User: One face of deoxyribose-phosphate aldolase mixes charged side chains, aromatic rings and exposed loop backbone. A binder has to cover that surface while making up for the water its polar groups lose. How does a 68-residue minibinder manage this?

Target sequence: MKLNRYLDHTLLKPEATEQQIDQVVREALENHFYSVMVNPYWVKHVHAQLAGSDVATACVIGFPLGANTTAIKVAEAKQAIADGVDELDMVINIGELKGDHYDAVQQDIESVVTVGHTADKVVKVIIETALLTDGEIVKASEIVADAHADFVKTSTGFSTRGASVHDISLMKGAVQDRIGVKASGGIHTRDEALAMIDAGATRLGVSASMAIIGK

Starting binder: MLEMREENFAYGIEDLRGSGEEFAEAIRNRGGARGRMAVSAAYRVLKSARRRLRRLMKKFAKYLRENR

Structure prediction before any mutation:
């Protein structure tokens, strides 16, 4: 199994420099990773550098806390699209999920999904599984699928833990064939990547991409 | 400047062809619940390959319009 096309090659550190962003872009072009995943500030730069390739430009929305208002998440998504993004990874309002305000969680997701899909962009939704119980993971995954996102995704990478096979199995069980599952956070080795795929993930958010493919 | 390289299209076409073969293989081996999961995963991978090639074609169409 060739792992390169599963990988969203990620640099989301707040201290990331242009040189580090350019390194990540070069690595993605040389190895045909699925995408380069960056903070929205870098989208225009990365998009220009990826011109002429099939590597996607991806960014995060309302990240990492998910506590931005829906209007701000929508504005951020619109600006990223104008800057050339292909894929958007938004974070849910975790507090509204824990408060059982499911309609609010769904409407927040739908607003970003509408913006993305109107522009023919992929939208992935981070639920931050490290902060959720098993029941909350299942419920959040169902809400993400009901909102017609393209993927439900485990983790920002900024919480107490990243993805687990247990998380992926719960998420895959909840969404079945309706939408994809993306595993992210704490995936460092080829064996870890393969375990997430075997559990049902079809996209991986990773910074250790070179190690994962054996380089 | 954007370069219209044969190898970018060749890579995307081969990626789509390879993903199509994997999907066909999963269909041939579709026994039980594990087989159904493998078909679903292979189909999603195939759709991703199609989306990547479509993205590349859109980029080149834009380049051609801007560089007449």

Model: It uses two helices. On the first, Asn8, Tyr11 and Asp15 meet target Gly52, His32 and Arg5, respectively. The second brings arginines and lysines to the target's aspartates and backbone, and rests against target Tyr6 and Tyr34. All structures and outcomes here are computed predictions, not laboratory measurements. Each round mutates the binder and compares it with the parent sequence, the best design so far.

User: What happens on changing arginine 52 to asparagine?

Model: Predicted affinity decreases, so the parent sequence stays. Binder Arg52, on the second helix, lies against target Tyr34. The variant cannot be placed reliably, but asparagine is plausibly too short to cover that ring as arginine does.

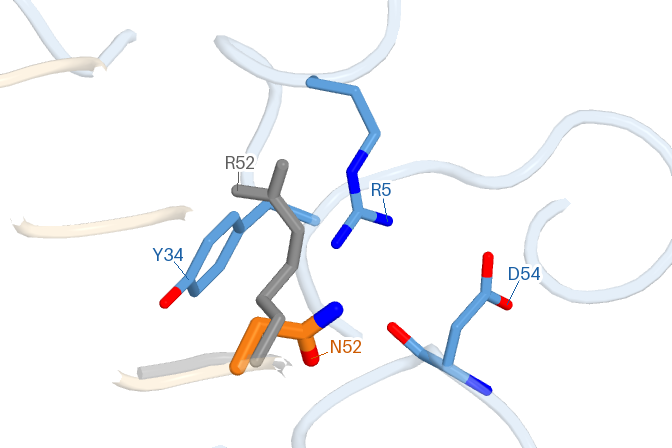
Arginine 52 to asparagine near target Arg5, Tyr34 and Asp54, with the old side chain gray, the new one orange and target residues blue. In every panel, a dashed line is a polar contact in that particular model; the text counts only contacts that most of the models share.

User: How about aspartate 15 to glutamine together with arginine 55 to asparagine?

Model: The pair is predicted to bind more weakly and is dropped. In the parent sequence, Asp15 forms a salt bridge with target Arg5, while Arg55 forms one with target Asp86 and hydrogen bonds to the backbone of target Asp54. Removing these charges may be the cost, though the variant has no dependable pose and neither mutation is isolated.

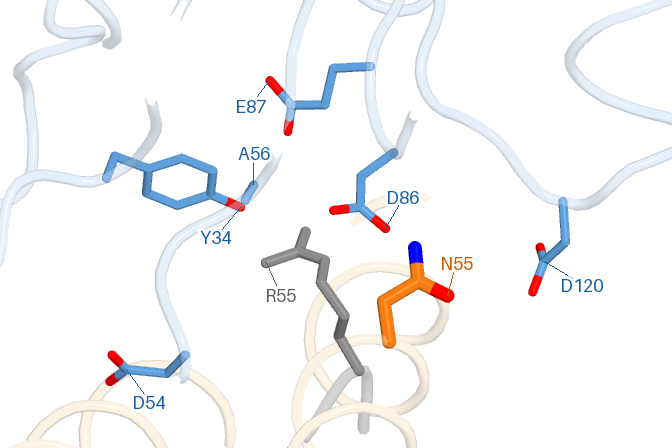
Arginine 55 to asparagine, with target Asp54, Ala56, Asp86 and Asp120.

User: What does serine 40 to asparagine do?

Model: Predicted affinity is about the same, and serine stays. Binder Ser40, on the second helix, only grazes target Lys172 and Asp177. Asparagine hydrogen bonds to the lysine and rests against the aspartate, but these contacts may merely repay the cost of displacing water.

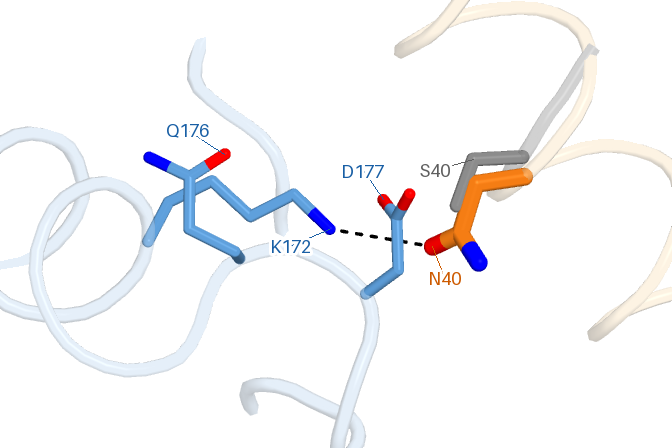
Serine 40 to asparagine beside target Lys172, Gln176 and Asp177.

User: And serine 48 to arginine?

Model: That variant is less likely to bind, by the model, and is set aside. Binder Ser48, on the second helix, sits against target Tyr34. No trustworthy pose emerges with arginine, which suggests that a long, positive side chain is hard to accommodate here.

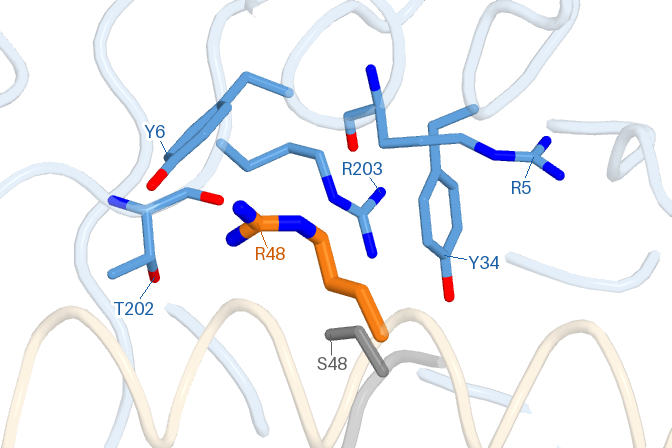
Serine 48 to arginine, overlaid on the parent sequence's pose among target Arg5, Tyr6, Tyr34 and Arg203.

User: What follows from tyrosine 11 to isoleucine plus serine 40 to alanine?

Model: Predicted affinity is lower, so neither is kept. Binder Tyr11 leans on target His32, and branched isoleucine may match that ring less well than a flat aromatic does. Alanine also removes the binder's hydroxyl near target Lys172. The variant's placement is uncertain, and either mutation could be responsible.

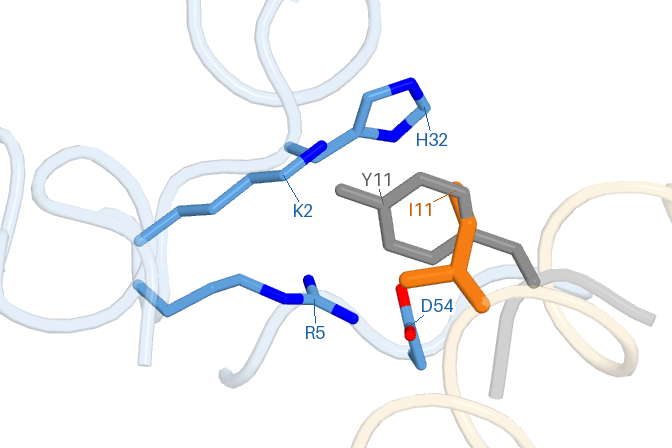
Tyrosine 11 to isoleucine near target Lys2, Arg5 and His32.

User: How does arginine 44 to alanine fare?

Model: It is predicted to bind about as well, and the parent sequence stands. Binder Arg44 reaches from the second helix to hydrogen bond with the backbone of target Asp177 and Ile179, also touching target Gly180 and Thr202. Alanine retains only the Thr202 contact. Binder Ser48 also leaves target Tyr34, and binder Arg51 loses its salt bridge to target Asp120. The contacts do not explain why these losses are tolerated.

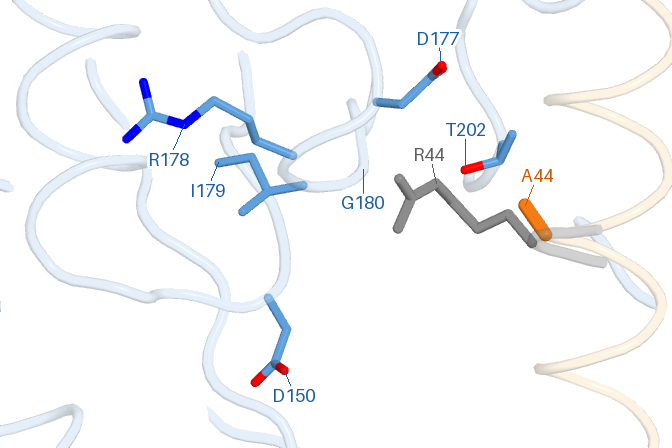
Arginine 44 to alanine, with target Asp177, Ile179, Gly180 and Thr202.

User: Suppose a round combines aspartate 15 to glutamate with serine 48 to leucine?

Model: The combination is predicted to bind worse and is not retained. Glutamate preserves the charge that pairs with target Arg5 but lengthens its reach, while leucine adds bulk beside target Tyr34. Crowding at binder position 48 would fit the arginine result, but this double mutant has no reliable pose and cannot establish it.

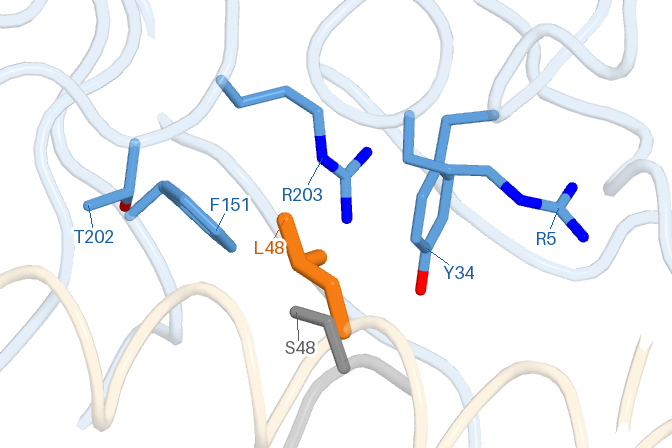
Serine 48 to leucine, overlaid on the parent sequence's pose near target Tyr34, Phe151 and Thr202.

User: What about asparagine 8 to glutamine?

Model: Predicted affinity hardly moves, so asparagine remains. Binder Asn8 hydrogen bonds to the backbone of target Gly52. Glutamine offers the same amide on a longer arm, but the modelled complex is too uncertain to show whether that bond survives.

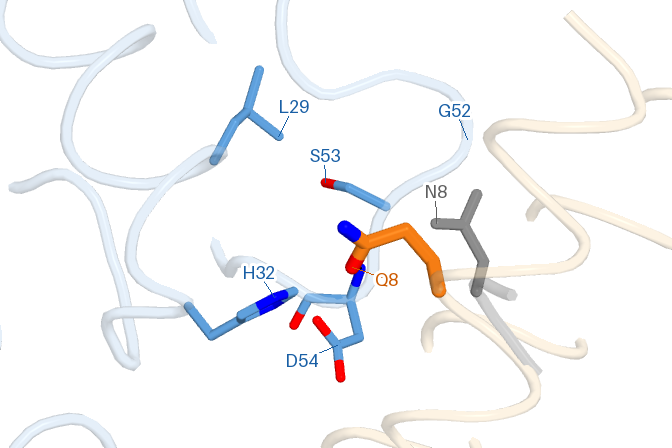
Asparagine 8 to glutamine beside target Gly52, Ser53 and Asp54.

User: And arginine 5 to phenylalanine?

Model: Predicted affinity increases greatly, and this becomes the parent sequence. The binder's Arg5, on the first helix, has no stable partner, whereas phenylalanine settles against target Gly52. Glycine leaves its backbone exposed, probably offering a good seat for a flat ring. Binder Asn8 gains contact with target Ser53 and binder Arg36 hydrogen bonds to target Gln176, although binder Arg55 loses its salt bridge to target Asp86.

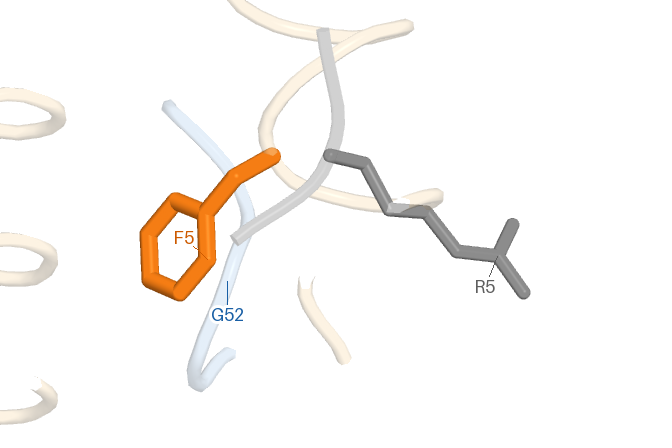
Arginine 5 to phenylalanine next to target Gly52.

User: What comes of glycine 12 to alanine with arginine 44 to threonine?

Model: This variant is predicted to bind more tightly, and both mutations join the parent sequence. Binder position 12 only brushes target Asp54 before and after, though alanine may steady the first helix. Binder Thr44 gives up arginine's backbone hydrogen bonds and nestles against target Phe151 and Thr202, which may suit its methyl group. Binder Ser40 now engages target Lys172 and Asp177, binder Asn8 moves its hydrogen bond from the backbone of target Gly52 to that of Asp54, and binder Arg36 releases target Gln176. Neither mutation can be credited alone.

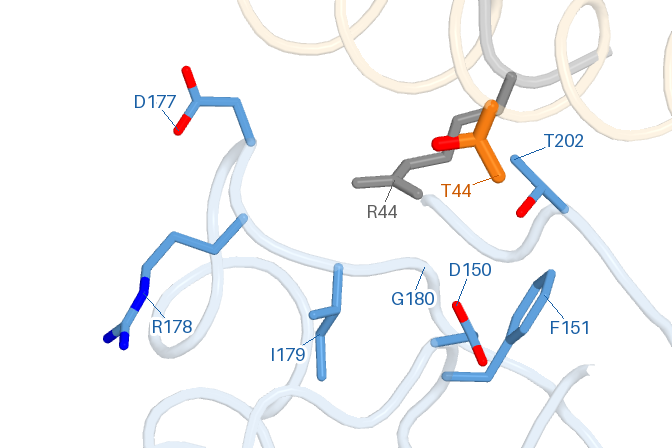
Arginine 44 to threonine among target Phe151, Asp177, Ile179 and Thr202.

User: What is the effect of alanine 41 to tyrosine?

Model: Predicted affinity is far lower, so alanine stays. Binder Ala41, on the second helix, lightly touches target Lys172 and Thr202. Tyrosine spreads over target Gly200, Ala201 and Thr202 and hydrogen bonds to the Ala201 backbone. However, binder Thr44 loses target Phe151 and binder Val45 loses target Thr202. The ring seems to make its contacts by displacing its neighbors.

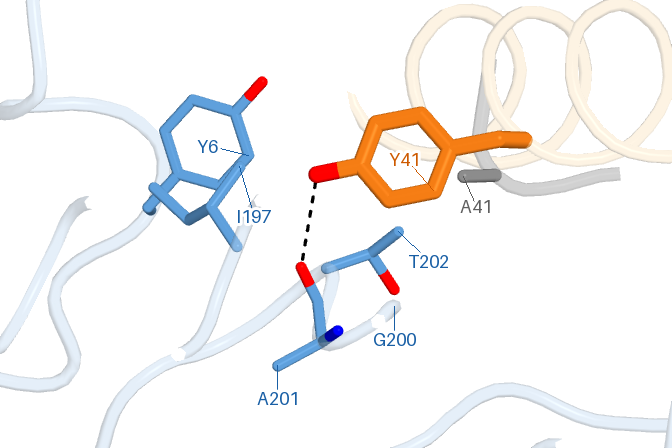
Alanine 41 to tyrosine, with target Gly200, Ala201 and Thr202.

User: How does phenylalanine 5 to tyrosine compare?

Model: Predicted affinity is essentially unchanged, and phenylalanine is retained. Both rings lie on target Gly52, so the shared aromatic face appears to matter more than the hydroxyl.

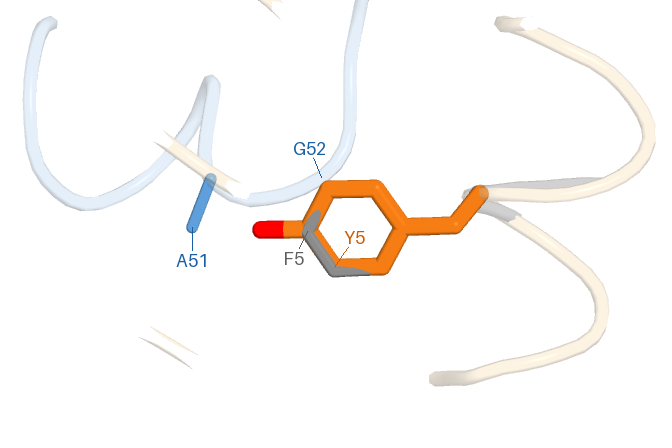
Phenylalanine 5 to tyrosine beside target Ala51 and Gly52.

User: What about serine 40 to threonine alongside arginine 55 to glutamine?

Model: Together they are predicted to bind more weakly, and both are dropped. Binder Thr40 keeps contact with target Lys172 and Asp177 but lacks serine's hydrogen bond to the backbone of target Gln176. Binder Gln55 hydrogen bonds to target Asp120 in place of arginine's contacts with target Asp54, Ala56 and Asp86. Binder Tyr11 gains a bond to target Lys2, but binder Thr44 leaves target Phe151, and binder Arg52 loses contacts with target His32 and Asp54. Both variants replacing Arg55 fare worse, hinting that its reach and charge matter, though each carries another mutation.

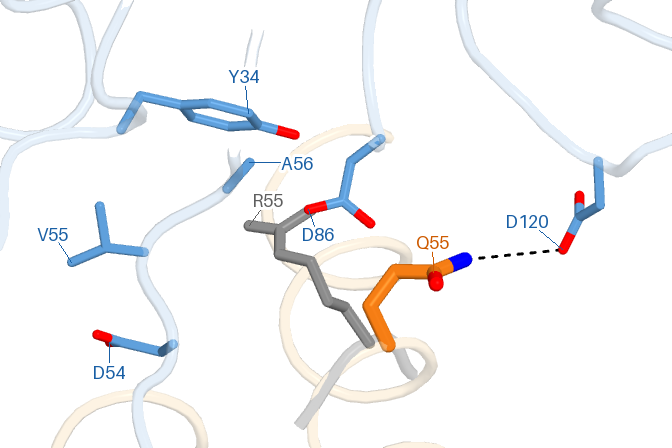
Arginine 55 to glutamine near target Asp54, Ala56, Asp86 and Asp120.

User: What does serine 48 to arginine do in the current parent sequence?

Model: Predicted affinity decreases sharply, and serine remains. Binder Ser48 touches target Tyr34 and hydrogen bonds to it through its own backbone. Arginine pushes in among target Arg5, Tyr6 and Tyr34 and bonds to the backbone of target Arg5 and Thr202, but brings its positive charge close to that of Arg5. Contacts shift elsewhere too, with binder Ser40 trading its hydrogen bond to target Lys172 for one to target Asp177. Bulk could explain every replacement at position 48, with repulsion probably adding to arginine's cost.

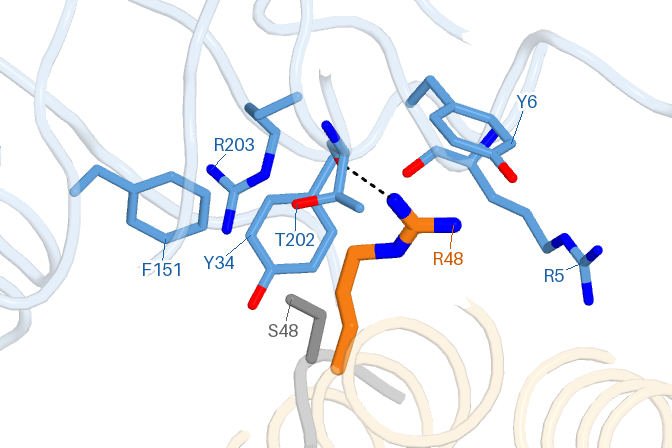
Serine 48 to arginine among target Arg5, Tyr6, Tyr34 and Thr202.

User: And alanine 41 to serine?

Model: By the model, it is about as likely to bind, so the parent sequence is unchanged. Serine skims target Lys172 and Thr202, as alanine does, along with target Gly200. Set beside the tyrosine result, this suggests that size matters more than polarity here.

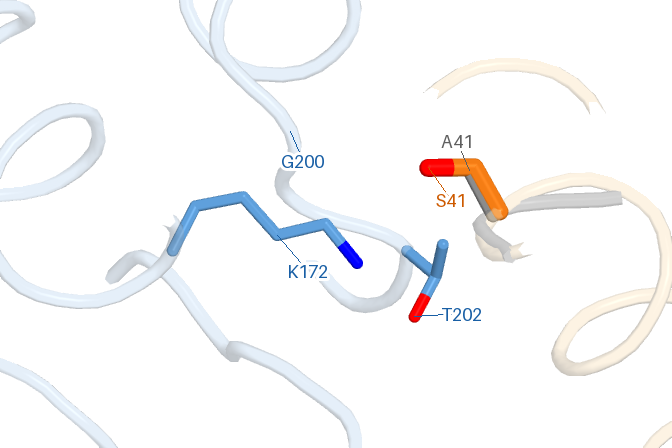
Alanine 41 to serine near target Lys172, Gly200 and Thr202.

User: What happens with phenylalanine 5 to serine?

Model: It is predicted to bind worse, so phenylalanine stays. Serine scarcely reaches target Gly52. Binder Met1 replaces Met4 against that glycine, and binder Asn8 moves its hydrogen bond from target Asp54 back to Gly52. A small polar group apparently cannot stand in for the ring.

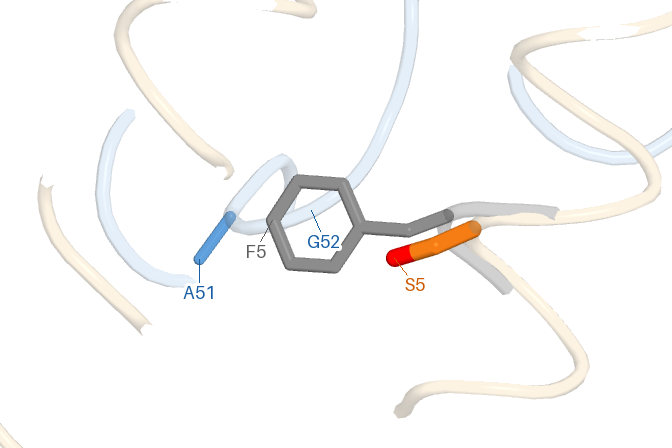
Phenylalanine 5 to serine, with target Ala51 and Gly52.

User: Which design is best overall?

Model: The one carrying arginine 5 to phenylalanine, glycine 12 to alanine and arginine 44 to threonine. Its predicted affinity is far higher than the starting binder's, and its interface is modelled with confidence.

Final binder: MLEMFEENFAYAIEDLRGSGEEFAEAIRNRGGARGRMAVSAAYTVLKSARRRLRRLMKKFAKYLRENR

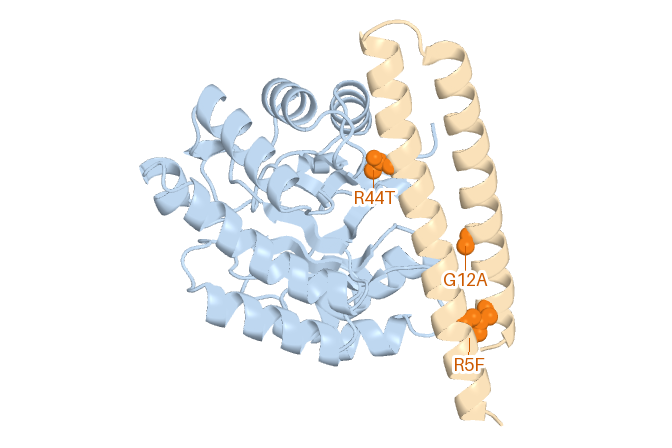
The whole final complex, with the target pale blue, the binder pale orange and side chains that differ from the start as orange spheres.

User: So what does this target want from a binder?

Model: On the binder's first helix, the predictions favor an aromatic ring at position 5, either phenylalanine or tyrosine, over target Gly52. The modelled interface also places binder Asn8 along that loop, Tyr11 against target His32, and the binder's acidic Asp15 and Glu22 around target Arg5, although the evidence for positions 11 and 15 comes from paired mutations.

On the second helix, they favor small residues at 41 and 48 and arginine at 52 against target Tyr34. Binder Arg55 probably helps near target Asp54 and Asp86, while binder Arg51, Arg54 and Lys58 pair with target Asp120 but are not varied. Serine or asparagine suits position 40, and binder Ala12 and Thr44 are favored as a pair.

The predictions argue against bulky residues at 41 or 48, added positive charge beside target Arg5, and short polar replacements at 5 or 52, so a new contact needs to be weighed against whatever it displaces.